# Fitting a nanobody to the helix and strands of a Clostridium DUF3006 protein

The only tryptophan in the target, a DUF3006 domain-containing protein from Clostridium, sat just beyond a helix rich in leucine and isoleucine. That helix and the neighbouring strands formed the site for a 122-residue nanobody. Nothing was measured experimentally: structures and binding effects alike were computational predictions.

Target sequence: MMQGVIDRIEENYAVIELEKGTMINLNLSIIPPEAREGDVIIIDENNNITIDKVETENRKKLIEELIKDLWEE

Starting nanobody: QVQLQESGGGSVQAGGSLTLSCAASGYITNSSVMGWFRQAPGKENEGVAAISYSGETITYADSVKGRFTISRDNAKDTVYLRMNSLKPEDTAIYYCASRFRPFGSSEVSLYWGQGTQVTVSS

Predicted starting complex, target first:
């Protein structure tokens, strides 16, 4: 099983950021239609894709923390 | 890895407007945030504005709220700072910054540009 974040959604594919900075493209037909840019997804061994709502929310909080730190420099 | 190039600085009379641009080279992803800081002579750095990659999270320093607007164009990897109603107190070197945490990493990287001078005369 792998995890990644949807970096952007194009016309026919999504660009996914995997761990360690690897970027891959996935056909939109296999991605849940409710998925959006910034969502964390789980890719199982059979290439089934689900949205990891908990990690998506955790990632949003980490991004908010990054924005706050820019002001304290 | 990431290099930032500011432009759009200059001299303007109080009450005037300027728009700063920051073009990023290198790999900018959804995991990045970008923003602006400034340093006036004899003062410490002051954060001005920050924006998330999606544009959904934006923050401003109290001193610029209502006068400055940050935006970004992800197709160009560029962040903008529209500065309206400029005051002499806004005179400073303005730096573009990017903070970045790759997915699945505990490491946070910070990048700063070389700065662009903004001078507001009364």
């Amino acid at each position: 099983m792998m995890q990644g974040v949807i970096d952007r959604i194009e016309e026919n594919y999504a660009v996914i950021e995997l761990e360690k900075g690897t970027m891959i493209n996935l056909n939109l037909s296999i991605i849940p239609p409710e998925a959006r840019e910034g969502d964390v997804i789980i890719i199982d061994e059979n290439n089934n894709i689900t949205i990891d709502k908990v990690e998506t929310e955790n990632r949003k909080k980490l991004i908010e923390e990054l924005i706050k730190d820019l002001w304290e420099e | 890895q990431v290099q930032l190039q500011e432009s759009g600085g200059g001299s303007v009379q109080a009450g005037g407007s300027l728009t700063l641009s920051c073009a990023a080279s290198g790999y900018i992803t959804n995991s990045s945030v970008m923003g602006w800081f400034r340093q006036a002579p004899g003062k410490e750095n002051e954060g001005v504005a920050a924006i998330s990659y999606s544009g959904e999270t934006i923050t401003y320093a109290d001193s610029v709220k209502g006068r400055f607007t940050i935006s970004r164009d992800n197709a160009k990897d560029t962040v903008y700072l529209r500065m309206n109603s400029l005051k002499p107190e806004d005179t400073a070197i303005y730096y573009c910054a990017s903070r970045f945490r790759p997915f699945g990493s505990s490491e946070v990287s910070l990048y700063w540009g070389q700065g662009t001078q903004v001078t507001v005369s009364s």

Residues were numbered sequentially along each chain, without an antibody numbering scheme. A script made each design by substituting residues in the incumbent, the best design up to that point.

## CDR2 along the helix, CDR3 on the strands

The first design combined T59V and G104Y. The binder's Thr59, in CDR2, had packed on the target's Trp71, while Gly104, in CDR3, had grazed the target's Glu19. Set against the incumbent, its predicted binding was inferior. No reliable pose emerged, so neither the lost hydroxyl nor the added ring could be singled out.

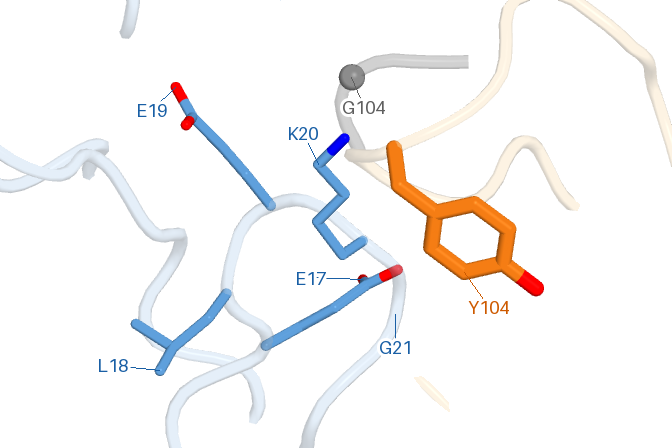
G104Y near the target's Glu17 to Gly21, with the old side chain in gray, the new in orange and target residues in blue. Only one of the repeated predictions is pictured each time, with dashes for its possible hydrogen bonds; a bond that most other predictions lack is treated as absent in the text.

Next came A50V with G104D, replacing a CDR2 alanine that packed on the target's Ile67 and the same glycine. With both in place, the binder appeared to underperform the incumbent in the prediction. Its placement was uncertain. Valine may have crowded the helix, or aspartate may have been repelled by the target's Glu19.

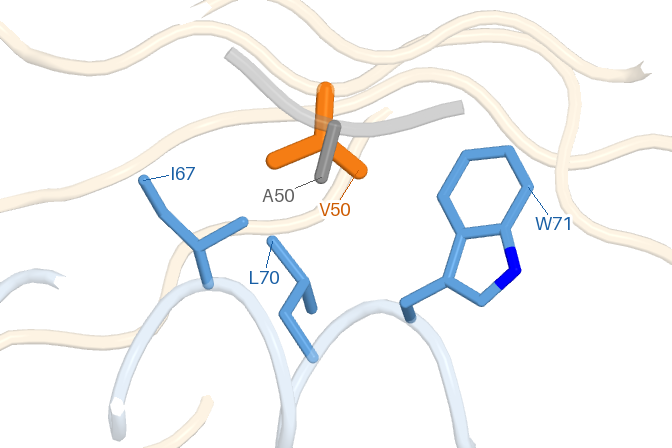
A50V beside the target's Ile67, Leu70 and Trp71.

The next change was S52R alone, at a CDR2 serine that brushed the target's Ile63 and Ile67. The predicted hold on the target was looser. No dependable pose was found; in this background, a long charged side chain may have been awkward beside those hydrophobic residues.

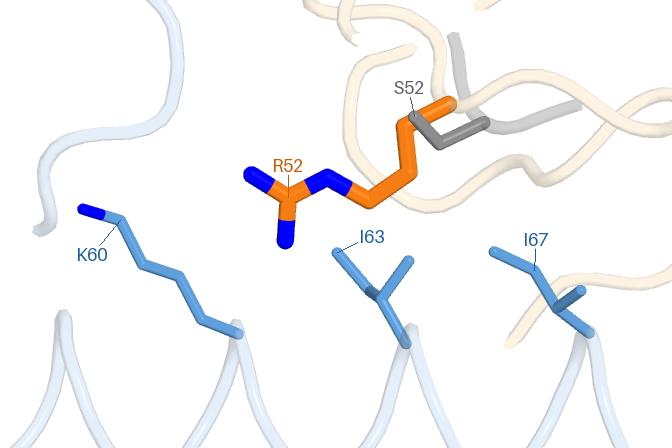
S52R near the target's Lys60, Ile63 and Ile67.

S52G was then paired with F103L. The binder's Phe103, in CDR3, had packed on the target's Gln3, Gly4, Val5, Glu17, Leu18, Glu19 and Val40, with a backbone hydrogen bond to Glu17. If both were made, the binder was expected to bind worse. The model could not place it convincingly. Leucine perhaps covered less of that patch, though glycine could also have loosened CDR2.

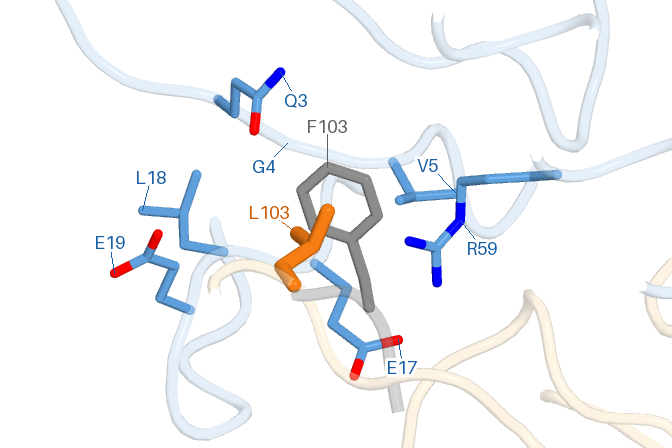
F103L among the target's Gln3, Val5, Glu17, Leu18 and Glu19.

Y27V and F103E replaced that phenylalanine and a CDR1 tyrosine resting on the target's Met23. Compared with the incumbent, predicted binding was far inferior, and the pose was unresolved. Glutamate would have brought negative charge close to the target's Glu17 and Glu19, a plausible penalty on top of losing both rings.

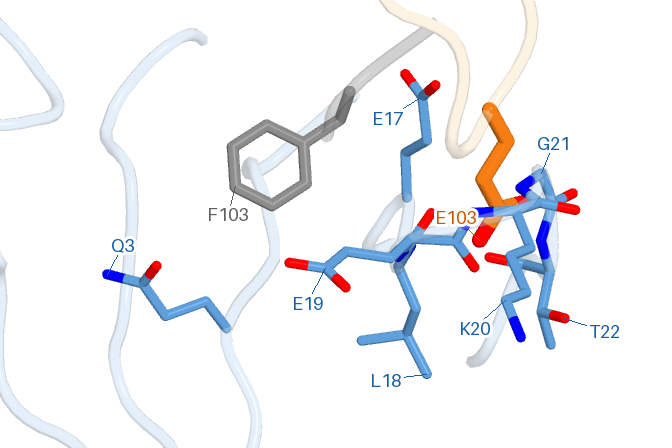
F103E laid onto the earlier design's pose, near the target's Gln3, Glu17 and Glu19.

T57L altered a CDR2 threonine that packed on the target's Ile67. With it in place, the binder was predicted to outbind the incumbent. Leu57 kept that contact and reached the target's Glu64, although the binder's Ser31 lost a hydrogen bond to Arg59. The longer hydrophobic side chain probably covered the helix better. This design became the incumbent.

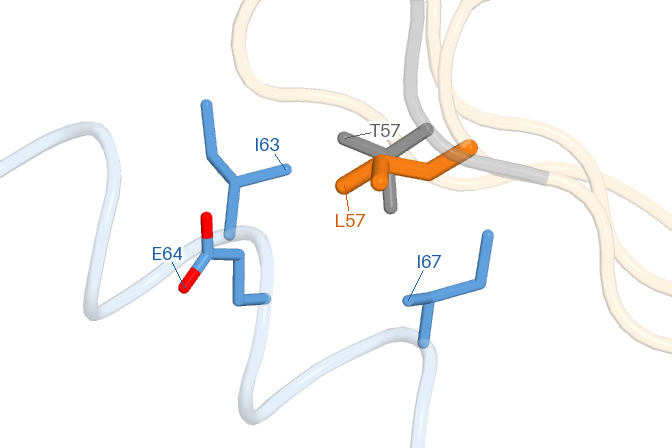
T57L against the target's Ile63, Glu64 and Ile67.

The change F103S, made alone, removed the ring lying across the target's strands. The computed hold was far looser, with no trustworthy pose. This isolated position 103 and suggested that a small polar side chain could not replace phenylalanine's broad packing.

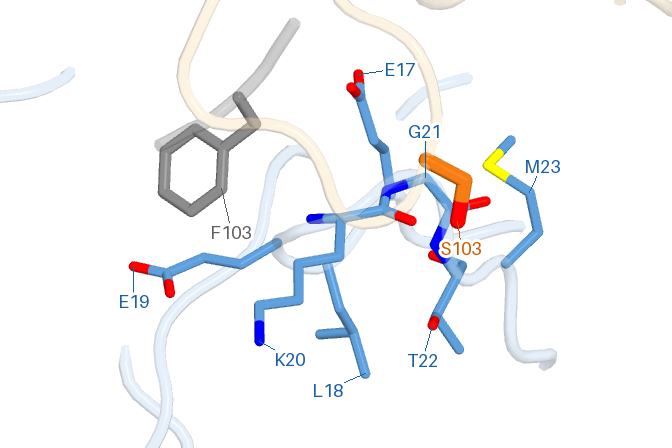
F103S laid onto the earlier design's pose, near the target's Glu17 to Met23.

## CDR1 and the contacts around Trp71

Y27L came with L110Y. In the incumbent, the binder's Tyr27 had no persistent contact, and Leu110, in CDR3, packed on the target's Trp71. With the pair, the binder was expected to bind much worse. No clear pose formed, leaving open whether tyrosine crowded the tryptophan or CDR1 needed its ring.

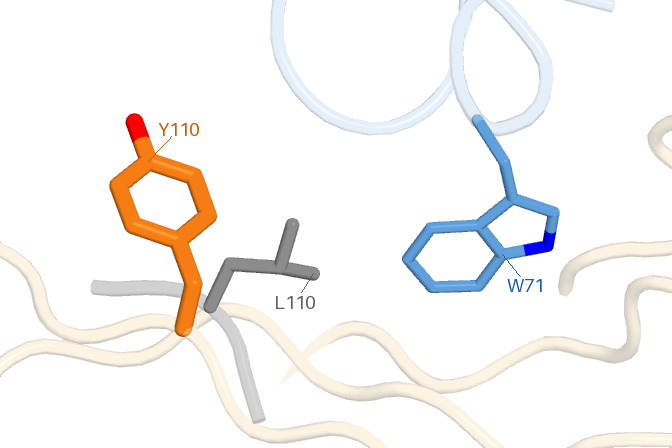
L110Y laid onto the earlier design's pose, beside the target's Trp71.

S31I and M34I both fell in CDR1, where Ser31 had skimmed the target's Arg59 and Leu66, and Met34 had only just reached Trp71. Against the incumbent, modelled binding was far inferior. The pose was uncertain and those light contacts explained little, though branched side chains might have distorted the loop.

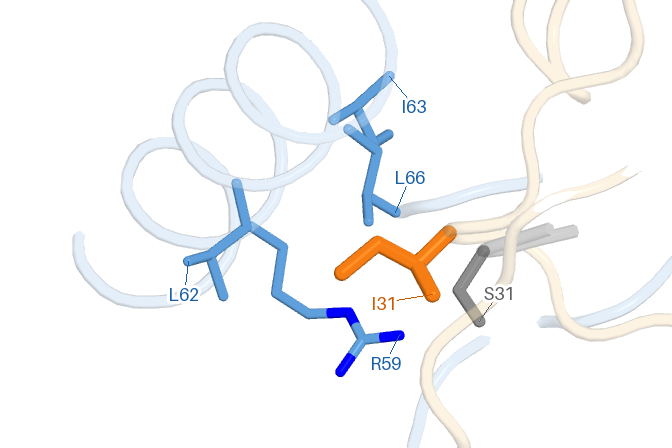
S31I near the target's Arg59, Leu62, Ile63 and Leu66.

A50G and I58H changed CDR2, where Ala50 packed on the target's Ile67 and Trp71, and Ile58 grazed Ile67. With both in place, the binder roughly matched the incumbent in the prediction and was not kept. Both new residues touched the target only lightly. The binder's Thr59 gained packing on Trp71 as Phe37 lost it, so gains and losses may have cancelled.

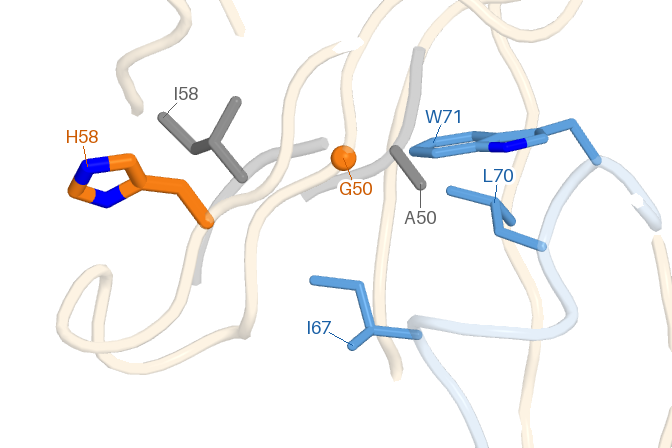
A50G and I58H beside the target's Ile67, Leu70 and Trp71.

The next changes were A50R, at that same alanine, and L57M, at the leucine lying on the target's Glu64 and Ile67. The predicted hold was looser, and no credible pose was obtained. Arginine seemed a poor fit for a snug hydrophobic spot, but methionine's share was unknown.

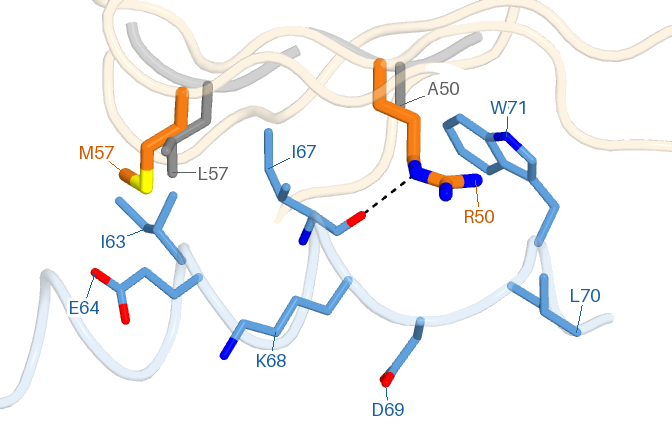
A50R and L57M along the target's Ile63 to Trp71.

## Acidic residues on the strands and helix

T29R was combined with S52R. The binder's Thr29, in CDR1, had lightly touched the target's Asp7 and Glu17, and Ser52 had brushed Ile63 and Ile67. If both were made, the binder was expected to bind better. Arg29 packed on Glu17 and formed a salt bridge with it, while Arg52 only skimmed Ile63 and Glu64. The binder's Tyr27 gained hydrogen bonds to Asp7 and Arg8, and Asn30 lost its bonds to Arg59. Since S52R alone had fared worse earlier, the salt bridge was the likelier cause, though it was not isolated. Both substitutions were carried forward.

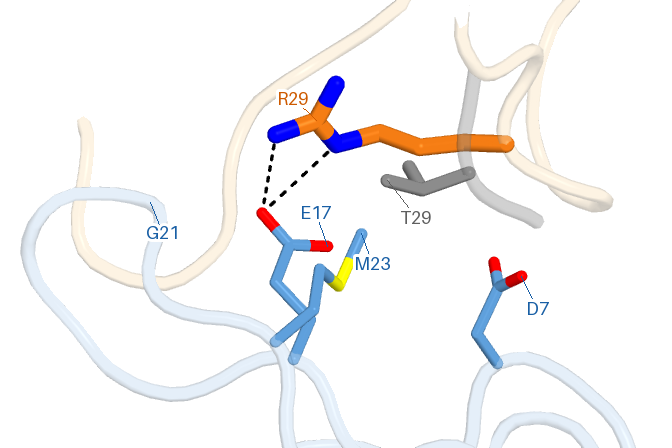
T29R near the target's Asp7, Glu17, Gly21 and Met23.

R52S then restored the serine, alongside R99Y in CDR3. Arg52 had made only glancing contacts, whereas Arg99 had formed salt bridges with the target's Asp69 and Glu73 and a hydrogen bond to the Leu66 backbone. Set against the incumbent, predicted binding was superior. Tyr99 packed on Leu66 and Leu70, Ser52 grazed Ile67, and the binder's Asn30 gained hydrogen bonds to Arg59 and the Ile6 backbone. Covering leucines may have been worth more than exposed salt bridges, or removing Arg52 may have helped. This became the incumbent.

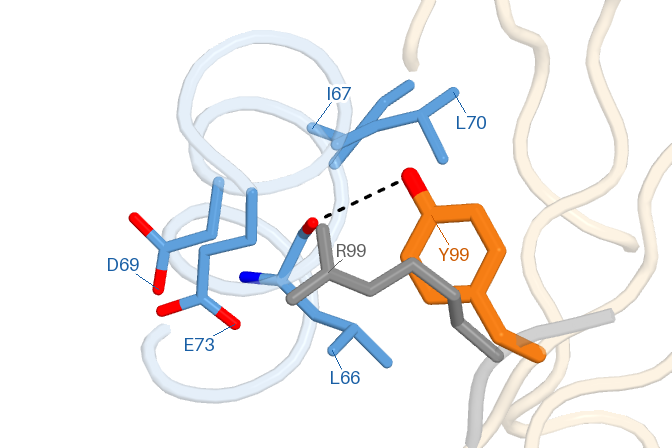
R99Y beside the target's Leu66, Asp69, Leu70 and Glu73.

## CDR3 and the middle of the helix

P102Y and S106P both lay in CDR3, where Pro102 had brushed the target's Glu17 and Ser106 had no lasting contact. With them in place, the binder appeared to match the incumbent in the prediction, and neither was kept. Tyr102 packed on the target's Gly21, while Pro106 made no consistent contact. The added packing was perhaps minor, or offset by the relocated proline.

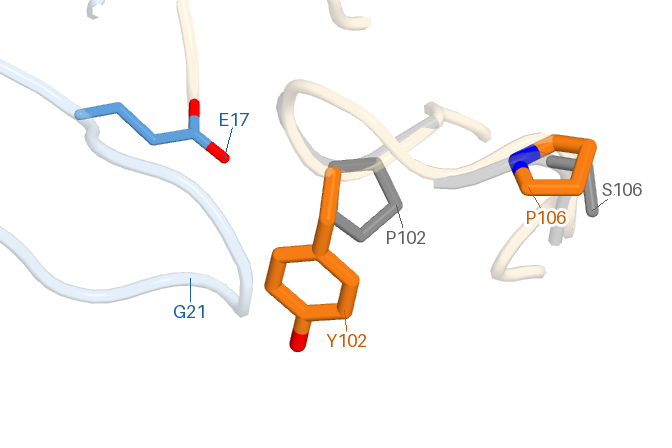
P102Y and S106P, with the target's Glu17 and Gly21.

The changes Y99H and F103I replaced the rings on the target's helix leucines and on its strands. The computed hold was far looser. His99 touched Leu66 and Trp71 but lost Leu70. Ile103 kept the backbone bond to Glu17 and reached Arg59, but lost Val5 and Glu19. Thinner hydrophobic coverage at either patch could have been responsible.

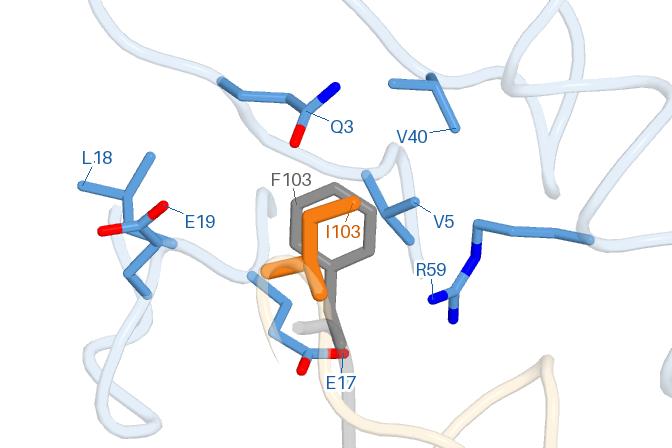
F103I among the target's Gln3, Val5, Glu17, Glu19, Val40 and Arg59.

R29T came with L57I. The binder's Arg29 had held the salt bridge to the target's Glu17, and Leu57 had packed on Glu64. If both were made, the binder was expected to bind much worse. Thr29 rested on Met23, the binder's Tyr27 lost its packing on Asp7 and Arg8, and Ile57 touched Ile63, Glu64 and Ile67. Losing the salt bridge was a plausible cause, though isoleucine's different branching could have contributed.

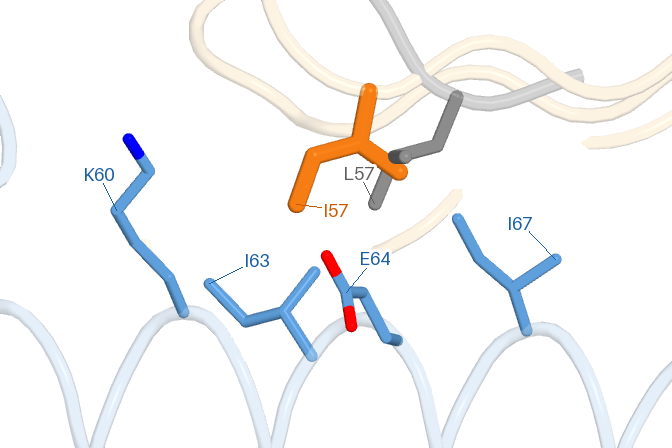
L57I against the target's Lys60, Ile63, Glu64 and Ile67.

L57F and G104F replaced the leucine on the target's Glu64 and the glycine beside Glu19. Compared with the incumbent, predicted binding was inferior. Phe57 packed on Ile63, Glu64 and Ile67. Phe104 occupied much of the strand patch used by the binder's Phe103, which picked up Arg59 and Leu62, while Arg29 lost its salt bridge. The extra CDR3 ring may have displaced its neighbours, so added contact need not have meant a better fit.

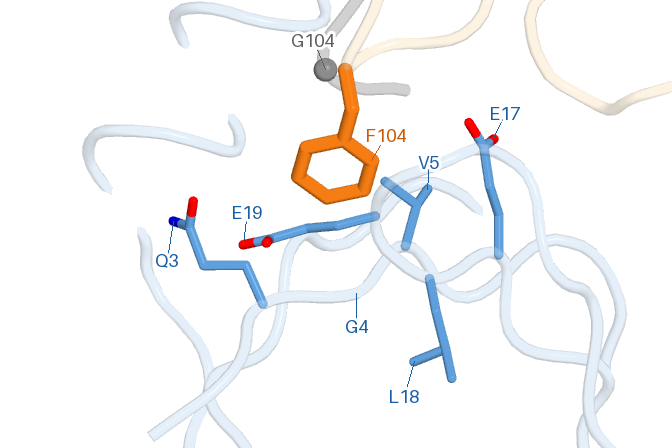
G104F over the target's Gln3 to Val5 and Glu17 to Glu19.

P102Y returned with L110N. The binder's Pro102 had grazed the target's Glu17, and Leu110 no longer made a steady contact. With both in place, the binder was predicted to outbind the incumbent. Tyr102 again packed on Gly21, and Asn110 had no regular partner. The contacts did not explain why this pairing fared better than the one with S106P. Both substitutions were carried forward.

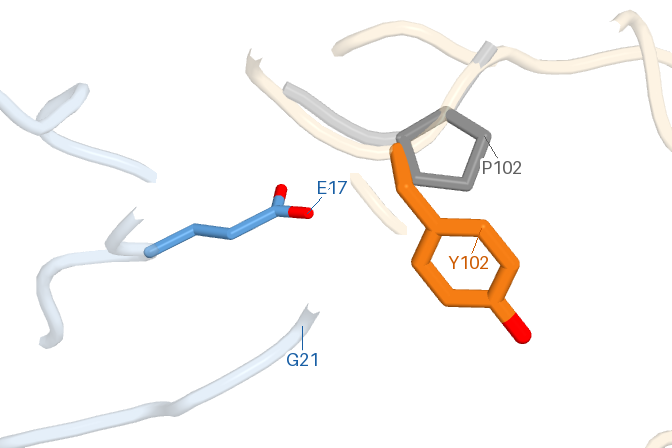
P102Y near the target's Glu17 and Gly21.

The change L57W, made alone, enlarged the leucine on the target's Glu64 and Ile67. The predicted hold was neither tighter nor looser. Trp57 also reached Lys60 and Ile63, suggesting room for bulk here but little reward for it. Leucine stayed.

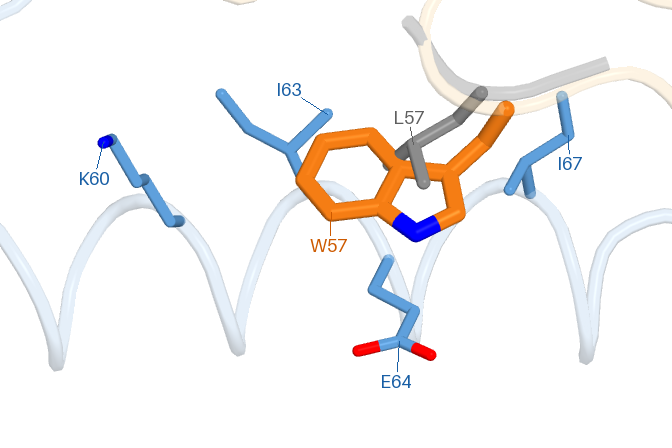
L57W along the target's Lys60, Ile63, Glu64 and Ile67.

## The whole interface

The best design carried T29R, T57L, R99Y, P102Y and L110N. Its predicted binding was far better than that of the starting nanobody, and its interface was modelled with confidence.

Final nanobody: QVQLQESGGGSVQAGGSLTLSCAASGYIRNSSVMGWFRQAPGKENEGVAAISYSGELITYADSVKGRFTISRDNAKDTVYLRMNSLKPEDTAIYYCASYFRYFGSSEVSNYWGQGTQVTVSS

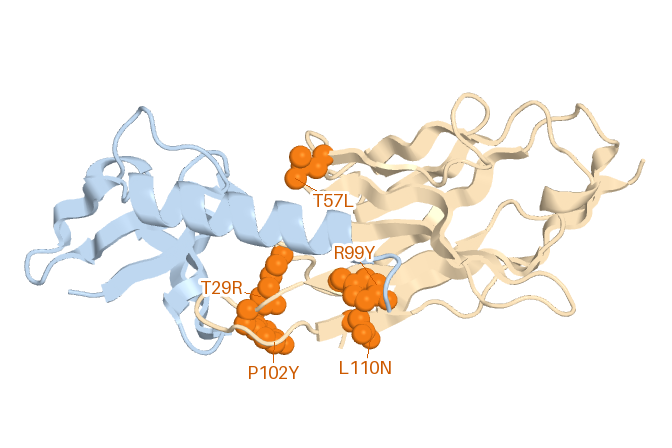
The final complex, with the target in pale blue, the binder in pale orange and side chains that differ from the start as orange spheres.

On the target's strands, the predictions favored a broad aromatic side chain at binder position 103, with every replacement of phenylalanine belonging to a poorer design. They also favored Arg29 opposite the target's Glu17, supported by Tyr27 and Asn30 hydrogen bonding to Asp7. The binder's Tyr102 added packing on Gly21, although its individual value remained uncertain.

Along the helix, the predictions favored hydrophobic coverage: leucine at binder position 57 on the target's Glu64 and Ile67, with tryptophan about equal, and tyrosine at 99 on Leu66 and Leu70. The binder's Phe37, Ala50 and Thr59 surrounded the target's Trp71.

The choices to avoid, as predicted, were a small polar or acidic residue at 103 and, less certainly because other substitutions accompanied them, anything larger than alanine at 50 or glycine at 104, and loss of the ring at 27.